# A nanobody interface on a bacterial four-helix bundle

The target was a bacterial four-helix bundle protein with the sequence: MAGTIPERDWKIMKMASQNLLETFYKRINQQAIAILKEDTSSEHEKYLKLSQLMQNSNRMIGECFDDWRRSKLIVRLLALQHHGLLSPDLVDQLTEETQKTLKAFEEIRKEA

The starting binder was a 112-residue nanobody, numbered sequentially along its chain: EVQLVESGGGLVQAGGSLRLSCVASGINIDYAFMAWYRQPPGNERDWVATINDDDTLYADSVKGRFTVSRDNAKNTLYLQMNSLEPEDTATYYCWDFNNNIWGQGTLVTVSS

Here is the predicted structure of the unmutated complex.
Amino acid sequence: MAGTIPERDWKIMKMASQNLLETFYKRINQQAIAILKEDTSSEHEKYLKLSQLMQNSNRMIGECFDDWRRSKLIVRLLALQHHGLLSPDLVDQLTEETQKTLKAFEEIRKEA
Amino acid sequence: EVQLVESGGGLVQAGGSLRLSCVASGINIDYAFMAWYRQPPGNERDWVATINDDDTLYADSVKGRFTVSRDNAKNTLYLQMNSLEPEDTATYYCWDFNNNIWGQGTLVTVSS
Repeated sequence: MAGTIPERDWKIMKMASQNLLETFYKRINQQAIAILKEDTSSEHEKYLKLSQLMQNSNRMIGECFDDWRRSKLIVRLLALQHHGLLSPDLVDQLTEETQKTLKAFEEIRKEA
Repeated sequence: EVQLVESGGGLVQAGGSLRLSCVASGINIDYAFMAWYRQPPGNERDWVATINDDDTLYADSVKGRFTVSRDNAKNTLYLQMNSLEPEDTATYYCWDFNNNIWGQGTLVTVSS
């Protein structure tokens, strides 16, 4: 992309960042509850599934939420989109240039 | 049950003003991440304005003319629309990020 990150996009995402992180934690907590409630899994299997869930969750936090800088905003948006954390209604608030970039990467992912 | 109800729409002449209200029930909107959108007849829904805590942001097309605010005591989000133009004709919706809910909308028609 030729140019700097649009100020509007940065401001929107900075305003949303804590709410997005809370949404992520809620998703993870709901998955953990589902694991613990499995009738067909042993306690050992439940423990291993929870451990894997936390490990994956820490990696996703790193991809989506760590090191928030304007220069990395597109990378963070793509990571959020990849992990299903970037709702279409939030994307509608971003500049058209950024929306087009996100749509272009979505199309490439579908064709791959 | 969580619900958002918009009101205050109507017919107004170009250059006029309207104030839209979005009354929330079943949730407390204090410091909530909320937004206004609009859908012009026959077109896609467009973002208008966002408020989170005390921070506000506006689409370029409405900046300087529209103001988003809230009254926590009335659990109500407002959109003050000044210097209305025919291009502002649309059904206006409020949206709450955390619950991902929409109101049913209120129609604003701006005549030339």

The site spanned two helical stretches of the target, Arg8 to Leu20 and Asp89 to Gln93. The binder's CDR2 lay along the first, Phe33 of CDR1 touched both, and CDR3 contributed Trp95 and Phe97. Framework residues Tyr37, Trp47 and Trp102 completed the face.

All structures were modeled, so every effect on binding is a prediction rather than a measurement. Each mutant was made from, and compared with, the best design so far, called the baseline.

## The loops around target Asn19

For the binder carrying Asn52Ser + Phe97Ile, association with the target was predicted to be strongly disfavored relative to the baseline. In CDR2, Asn52 had hydrogen-bonded to target Asn19 and the backbone of Met15, while Phe97 had rested against target Asn19 and Leu20. The mutant had no reliable binding pose. Both replacements were smaller and may have fallen short of these partners, but their effects could not be separated.

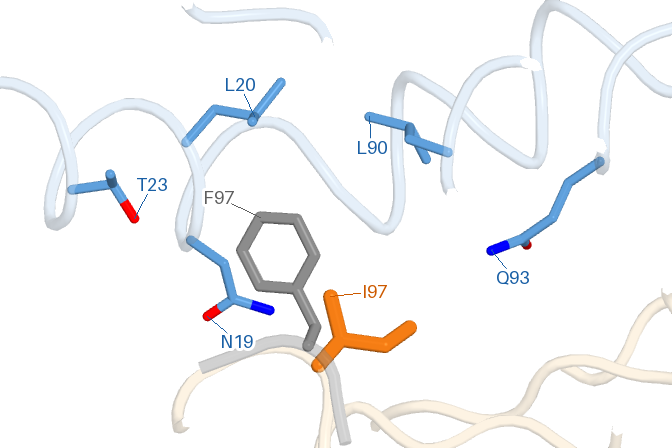
Phe97Ile near target Asn19, Leu20 and Leu90, with the old side chain gray, the new one orange and target residues blue. Throughout, dashed lines are the polar contacts of just the one model drawn; the text goes by what most predictions agree on, which may be fewer bonds.

Applied to the baseline, Phe33Met + Tyr58His was roughly binding-neutral in the model. Phe33 had contacted target Ala16, Asn19 and Leu90. Methionine lay against target Met15 and Ala16 instead, and binder Phe97 picked up Leu90, perhaps compensating. Position 58 in CDR2 made no lasting contact with either side chain. The starting design remained the baseline.

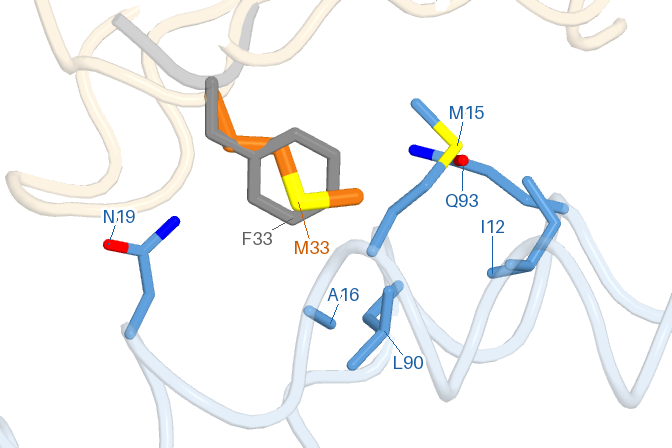
Phe33Met among target Met15, Ala16, Asn19 and Leu90.

## CDR2 and the surface from target Lys11 to Gln93

For the Asp55Val mutant, predicted affinity declined sharply. Asp55 in CDR2 had leaned on target Met15, and valine yielded no dependable complex. That contact alone did not explain the loss, since valine should suit a methionine neighbor. The aspartate may have supported the CDR2 turn or complemented the positive charge of target Lys11.

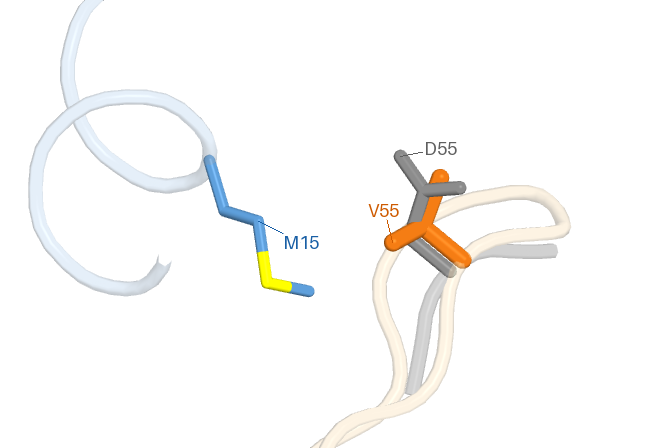
Asp55Val beside target Met15.

With Leu57Arg + Tyr58Trp, modeled binding was greatly diminished. Leu57 in CDR2 had packed against target Lys11 and Ile12, whereas Tyr58 had no persistent partner. The mutant could not be placed with confidence. Arginine would bring positive charge close to target Arg8 and Lys11, a plausible penalty, although the tryptophan may also have contributed.

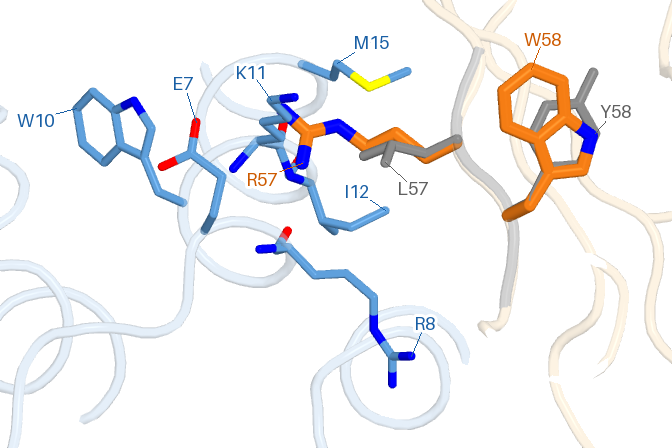
Leu57Arg + Tyr58Trp laid onto the earlier design's pose, near target Arg8, Lys11 and Ile12.

When Ala35Leu + Thr56Ser was tried, binding dropped steeply, per the model. Ala35 in CDR1 had only grazed target Gln93, and Thr56 in CDR2 had only brushed target Met15, yet no convincing pose remained. Such light contacts explained little, though leucine may have crowded a space that accommodated a methyl group.

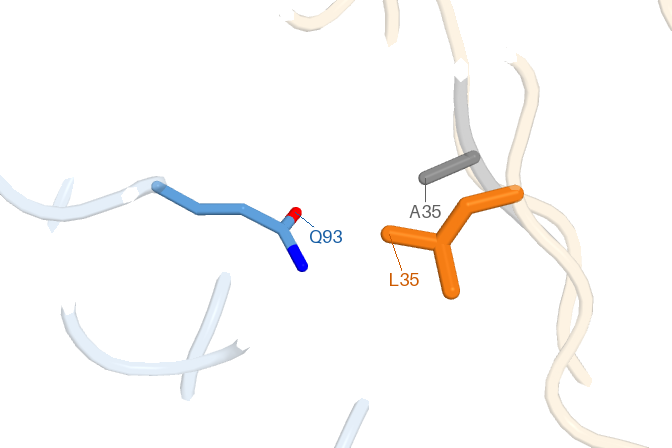
Ala35Leu beside target Gln93.

The binder carrying Ile51Arg + Trp95Tyr was expected to associate far less favorably than the baseline. Trp95 had lain against target Asp89, while Ile51 in CDR2 scarcely reached target Met15. The mutant's placement was uncertain. Tyrosine offered a smaller ring, and arginine put a charge where nanobodies usually bury a hydrophobic side chain, so either could have been responsible.

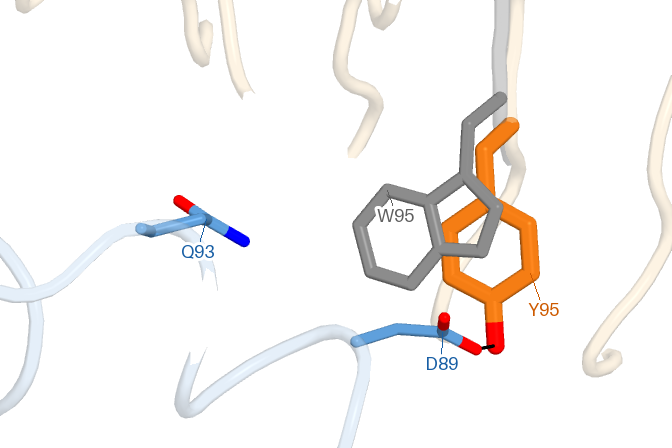
Trp95Tyr near target Asp89 and Gln93.

Asp55Val + Phe97Met strongly disfavored predicted binding. The swaps replaced the residue lying on target Met15 and the ring lying on target Asn19 and Leu20, and no reliable pose emerged. Because Asp55Val had caused a similar loss alone, the result said little about methionine at position 97.

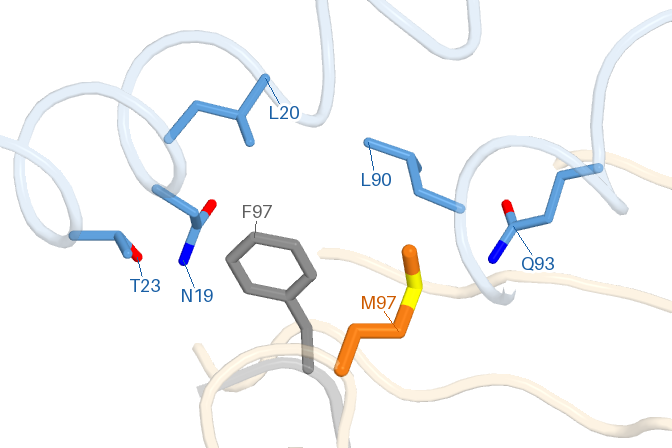
Phe97Met laid onto the earlier design's pose, near target Asn19, Leu20 and Leu90.

For the Leu57Thr mutant, computed affinity declined. Leucine had covered target Ile12 and the side chain of Lys11, whereas threonine gave no well-defined complex. This isolated swap suggested that a hydroxyl group was poorly suited to the nonpolar patch formed by those residues.

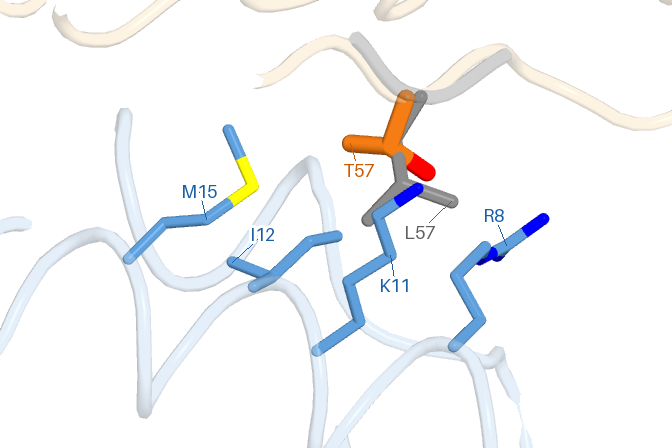
Leu57Thr facing target Arg8, Lys11, Ile12 and Met15.

With Thr50Tyr, predicted binding was greatly diminished. Thr50 in CDR2 had hydrogen-bonded to target Gln93, and the mutant had no credible pose. Tyrosine retains a hydroxyl but carries it on a long, rigid ring, which probably could not fit between target Ile12, Met15 and Gln93. The starting design was still the baseline.

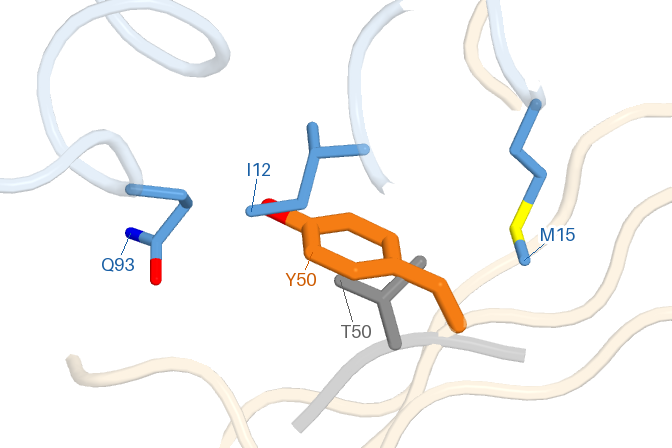
Thr50Tyr among target Ile12, Met15 and Gln93.

## CDR3 and the far end of CDR2

When Phe97Leu + Asn98Gln was tried, binding rose, per the model. Phe97 had lain on target Asn19 and Leu20, while leucine contacted Ala16, Leu20 and Leu90, a wholly nonpolar set. Gln98 lightly touched target Glu22 and Thr23, as well as the Asn19 that Asn98 had grazed. Binder Phe33 also gained target Met15 and Gln93, and Trp95 gained Leu90. Closer hydrophobic seating was a plausible cause, although neither swap was tested alone. This mutant became the baseline.

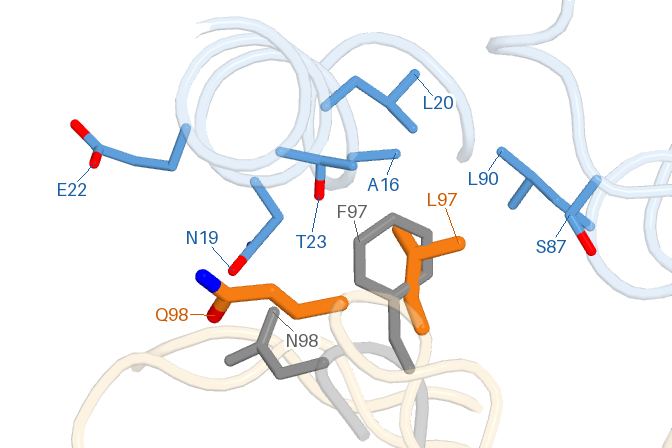
Phe97Leu + Asn98Gln near target Ala16, Asn19, Leu20, Glu22, Thr23 and Leu90.

For the binder carrying Thr56Tyr + Leu57Thr, modeled association was strongly disfavored relative to the new baseline. Leu57 had by then spanned target Arg8, Lys11 and Ile12, with Thr56 just reaching Met15. The mutant lacked a trustworthy pose. Threonine at 57 had already been unfavorable on the earlier baseline, so the bulky tyrosine's share was unclear.

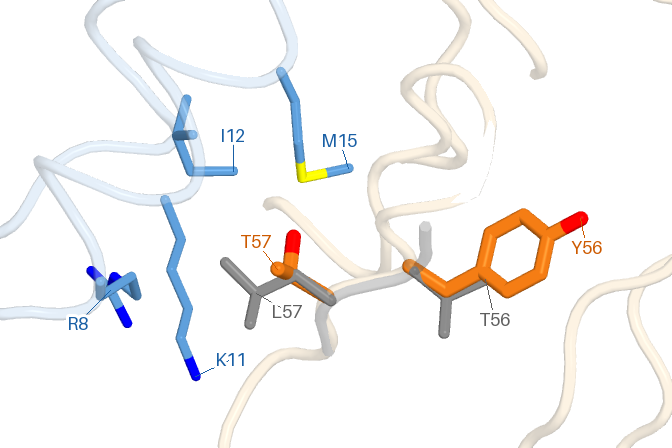
Thr56Tyr + Leu57Thr laid onto the earlier design's pose, near target Arg8, Lys11, Ile12 and Met15.

Applied to the baseline, Asp55Trp + Gln98Asp heavily disfavored binding in the prediction. Asp55 had rested on target Met15, and Gln98 had skimmed target Asn19, Glu22 and Thr23. No dependable complex formed. Tryptophan, like valine before it, removed the carboxylate at 55, while Asp98 may have been repelled by target Glu22.

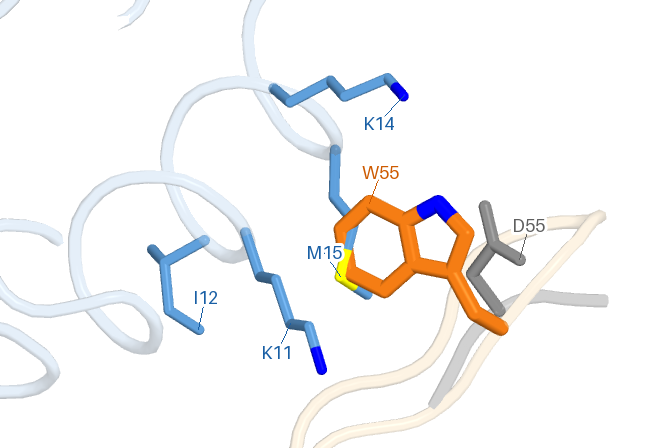
Asp55Trp laid onto the earlier design's pose, near target Lys11, Lys14 and Met15.

For the Leu57Val mutant, predicted affinity improved. Valine kept leucine's contacts with target Arg8, Lys11 and Ile12 and added Met15. Binder Asp55 now met target Lys11 in a salt bridge, and Gln98 hydrogen-bonded to the backbone of target Asn19, although Asn52 lost its bond to that residue. The shorter side chain may have let CDR2 settle closer. Since the similarly shaped threonine had fared poorly, nonpolar character appeared to matter alongside size. The swap was carried forward.

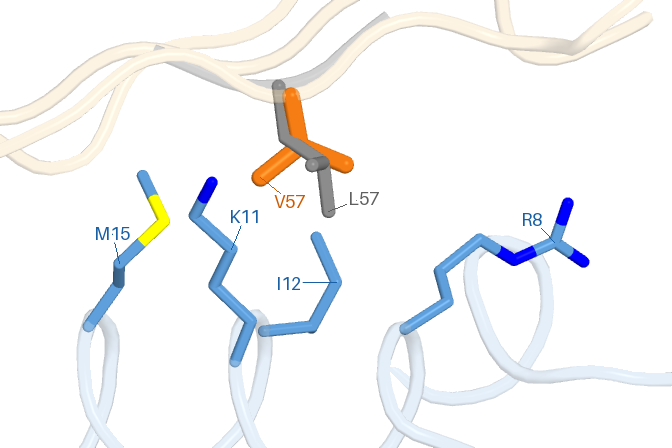
Leu57Val against target Arg8, Lys11, Ile12 and Met15.

With Phe33Tyr + Leu97Ser, computed binding was diminished. Tyr33 kept the ring contacts with target Met15, Ala16, Leu90 and Gln93 and added a hydrogen bond to Gln93. Ser97 bonded to target Asn19 but gave up leucine's packing against Ala16 and Leu90. Binder Thr56 gained a backbone hydrogen bond to target Lys11, while Asp55 lost Lys11 and Trp95 lost Leu90. The new hydrogen bonds apparently did not repay the lost packing and salt bridge, and the baseline stood.

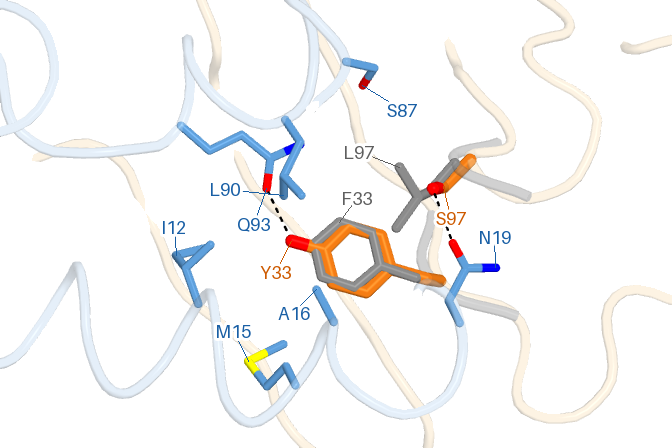
Phe33Tyr + Leu97Ser near target Ala16, Asn19, Leu90 and Gln93.

## Binder position 52 and its neighbors

When Ile51Leu + Asn52Glu was tried, binding dropped sharply, per the model. Asn52 had rested on target Met15 and hydrogen-bonded to its backbone, which Ile51 hardly touched. The mutant could not be positioned reliably. Glutamate cannot donate a hydrogen bond to a backbone carbonyl, which offered one explanation, although Leu51 might also have disturbed the loop.

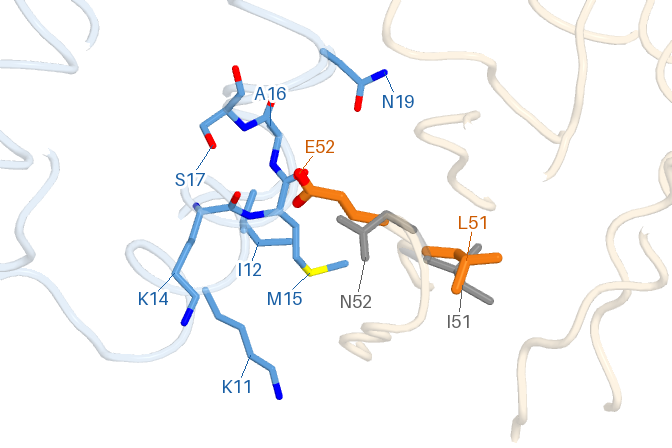
Ile51Leu + Asn52Glu laid onto the earlier design's pose, near target Met15, Ala16 and Asn19.

For the binder carrying Asn52Lys + Asp53Gly, association was predicted to be favored over the baseline. Lysine preserved asparagine's packing and backbone hydrogen bond at target Met15 and restored the bond to target Asn19. Position 53 had no steady partner before or after. Binder Thr56 gained a backbone hydrogen bond to target Lys11, while the Asp55 salt bridge disappeared. A long donor seemed to suit position 52, though glycine may have helped by loosening the turn. Both swaps entered the baseline.

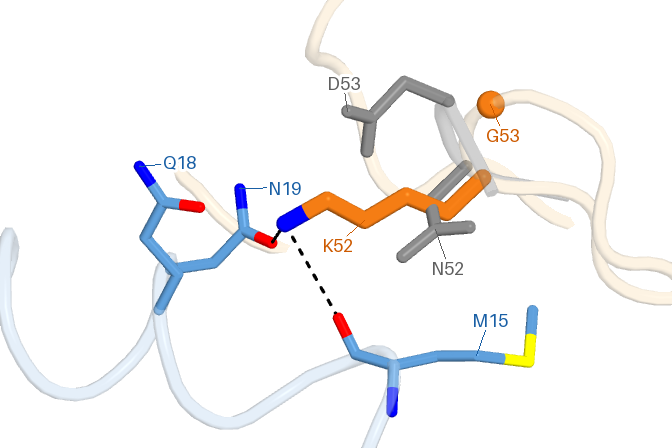
Asn52Lys + Asp53Gly near target Met15, Gln18 and Asn19.

## CDR1 and CDR3 beside target Leu90

Phe33Tyr + Leu97Ile strongly disfavored modeled binding. Tyr33 kept target Met15 and Ala16 but traded Leu90 and Gln93 for Asn19. Leu97 had nestled against target Ala16, Leu20 and Leu90, whereas isoleucine only grazed Asn19 and Gln93. Binder Lys52 lost its bond to target Asn19, and Tyr37 its packing on Asp89. New contacts, including a salt bridge from binder Asp60 to target Arg8, did not compensate, suggesting that the hold on Leu90 mattered more.

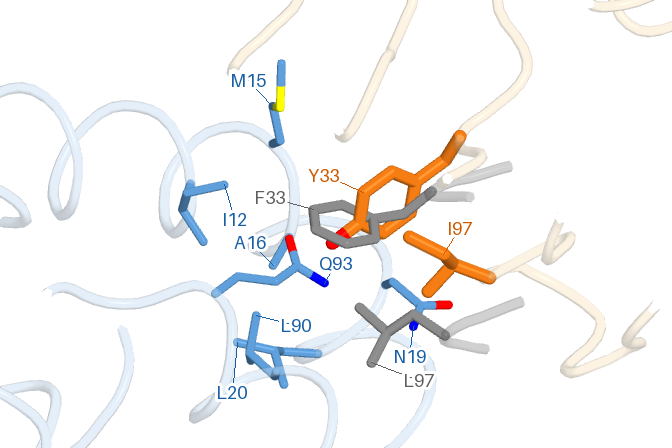
Phe33Tyr + Leu97Ile near target Ala16, Asn19, Leu20, Leu90 and Gln93.

For the Tyr31Gln + Phe33Leu mutant, expected affinity declined. Position 31 in CDR1 merely brushed target Asn19 with either residue. Leu33 kept target Met15 and Ala16 but no longer reached Leu90 or Gln93. Binder Trp47 gained target Ile12 as Thr50 lost it, and packing by Tyr37 on Asp89 and Leu97 on Ala16 lapsed. Leucine was perhaps too short to span both helices, although the swap was not isolated.

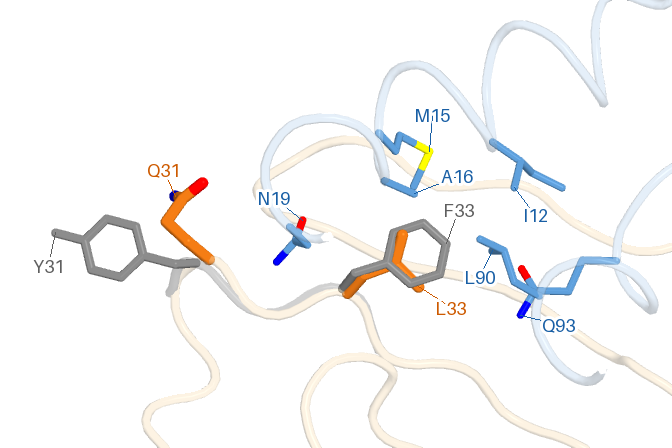
Tyr31Gln + Phe33Leu near target Met15, Ala16, Asn19, Leu90 and Gln93.

With Tyr31Leu + Leu97Ile, predicted binding was greatly diminished. Leu31 lost the tyrosine's faint contact with target Asn19, and Ile97 again left target Ala16, Leu20 and Leu90 for glancing contacts with Asn19 and Gln93. Binder Thr50 gained target Met15, but Phe33 lost Leu90 and Gln93, and Tyr37 lost its packing on Asp89. The recurrence with a different partner swap suggested that isoleucine, branched close to the backbone, fitted this hollow poorly. The baseline was retained.

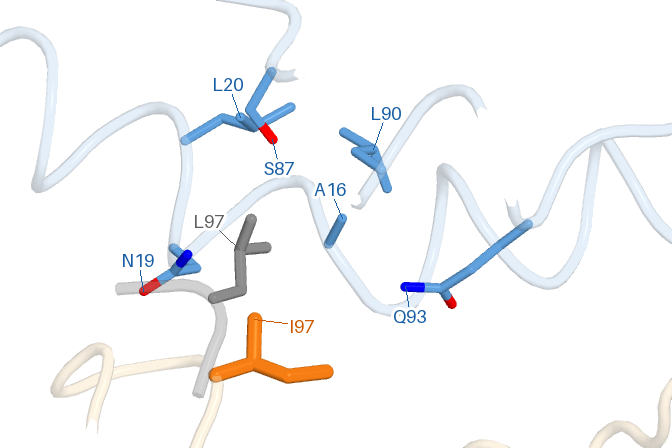
Leu97Ile near target Ala16, Asn19, Leu20, Leu90 and Gln93.

## The interface as a whole

The best design carried Asn52Lys + Asp53Gly + Leu57Val + Phe97Leu + Asn98Gln. It had a confidently modeled interface and was predicted to bind far better than the starting nanobody.

Its sequence was: EVQLVESGGGLVQAGGSLRLSCVASGINIDYAFMAWYRQPPGNERDWVATIKGDDTVYADSVKGRFTVSRDNAKNTLYLQMNSLEPEDTATYYCWDLQNNIWGQGTLVTVSS

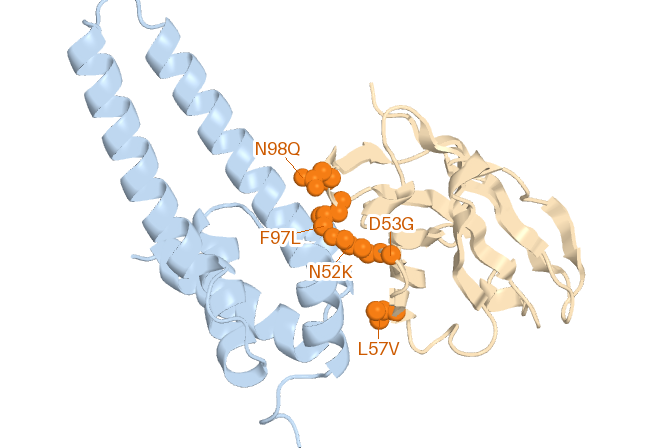
The whole final complex, with the target pale blue, the binder pale orange and side chains that differ from the start shown as orange spheres.

The predictions favored a nonpolar center spanning both target helices. Leucine at binder position 97 lay against target Ala16, Leu20 and Leu90, and phenylalanine at 33 linked target Met15 and Ala16 to Leu90 and Gln93, although methionine had been tolerated there early on. Along CDR2, a compact hydrophobic valine at 57 best suited target Arg8, Lys11, Ile12 and Met15.

Around this center, the models favored well-placed polar groups. Lys52 hydrogen-bonded to target Asn19 and the Met15 backbone, and Gln98 to target Asn19 and Thr23, while Asp55 lay against target Lys11 and Met15. Binder Tyr37 and the small Thr50 bonded to target Gln93, with Trp47, Trp95 and Trp102 supplying aromatic packing against target Arg8, Gln93, Asp89 and Leu90.

The clearest swaps to avoid, each predicted to weaken binding on its own, were tyrosine at 50, valine at 55 and threonine at 57. Paired swaps also argued, less directly, against isoleucine or serine at 97, tyrosine or leucine at 33, serine or glutamate at 52, arginine at 57 and an acid at 98. In these models, extra hydrogen bonds or salt bridges did not make up for lost packing around target Leu90.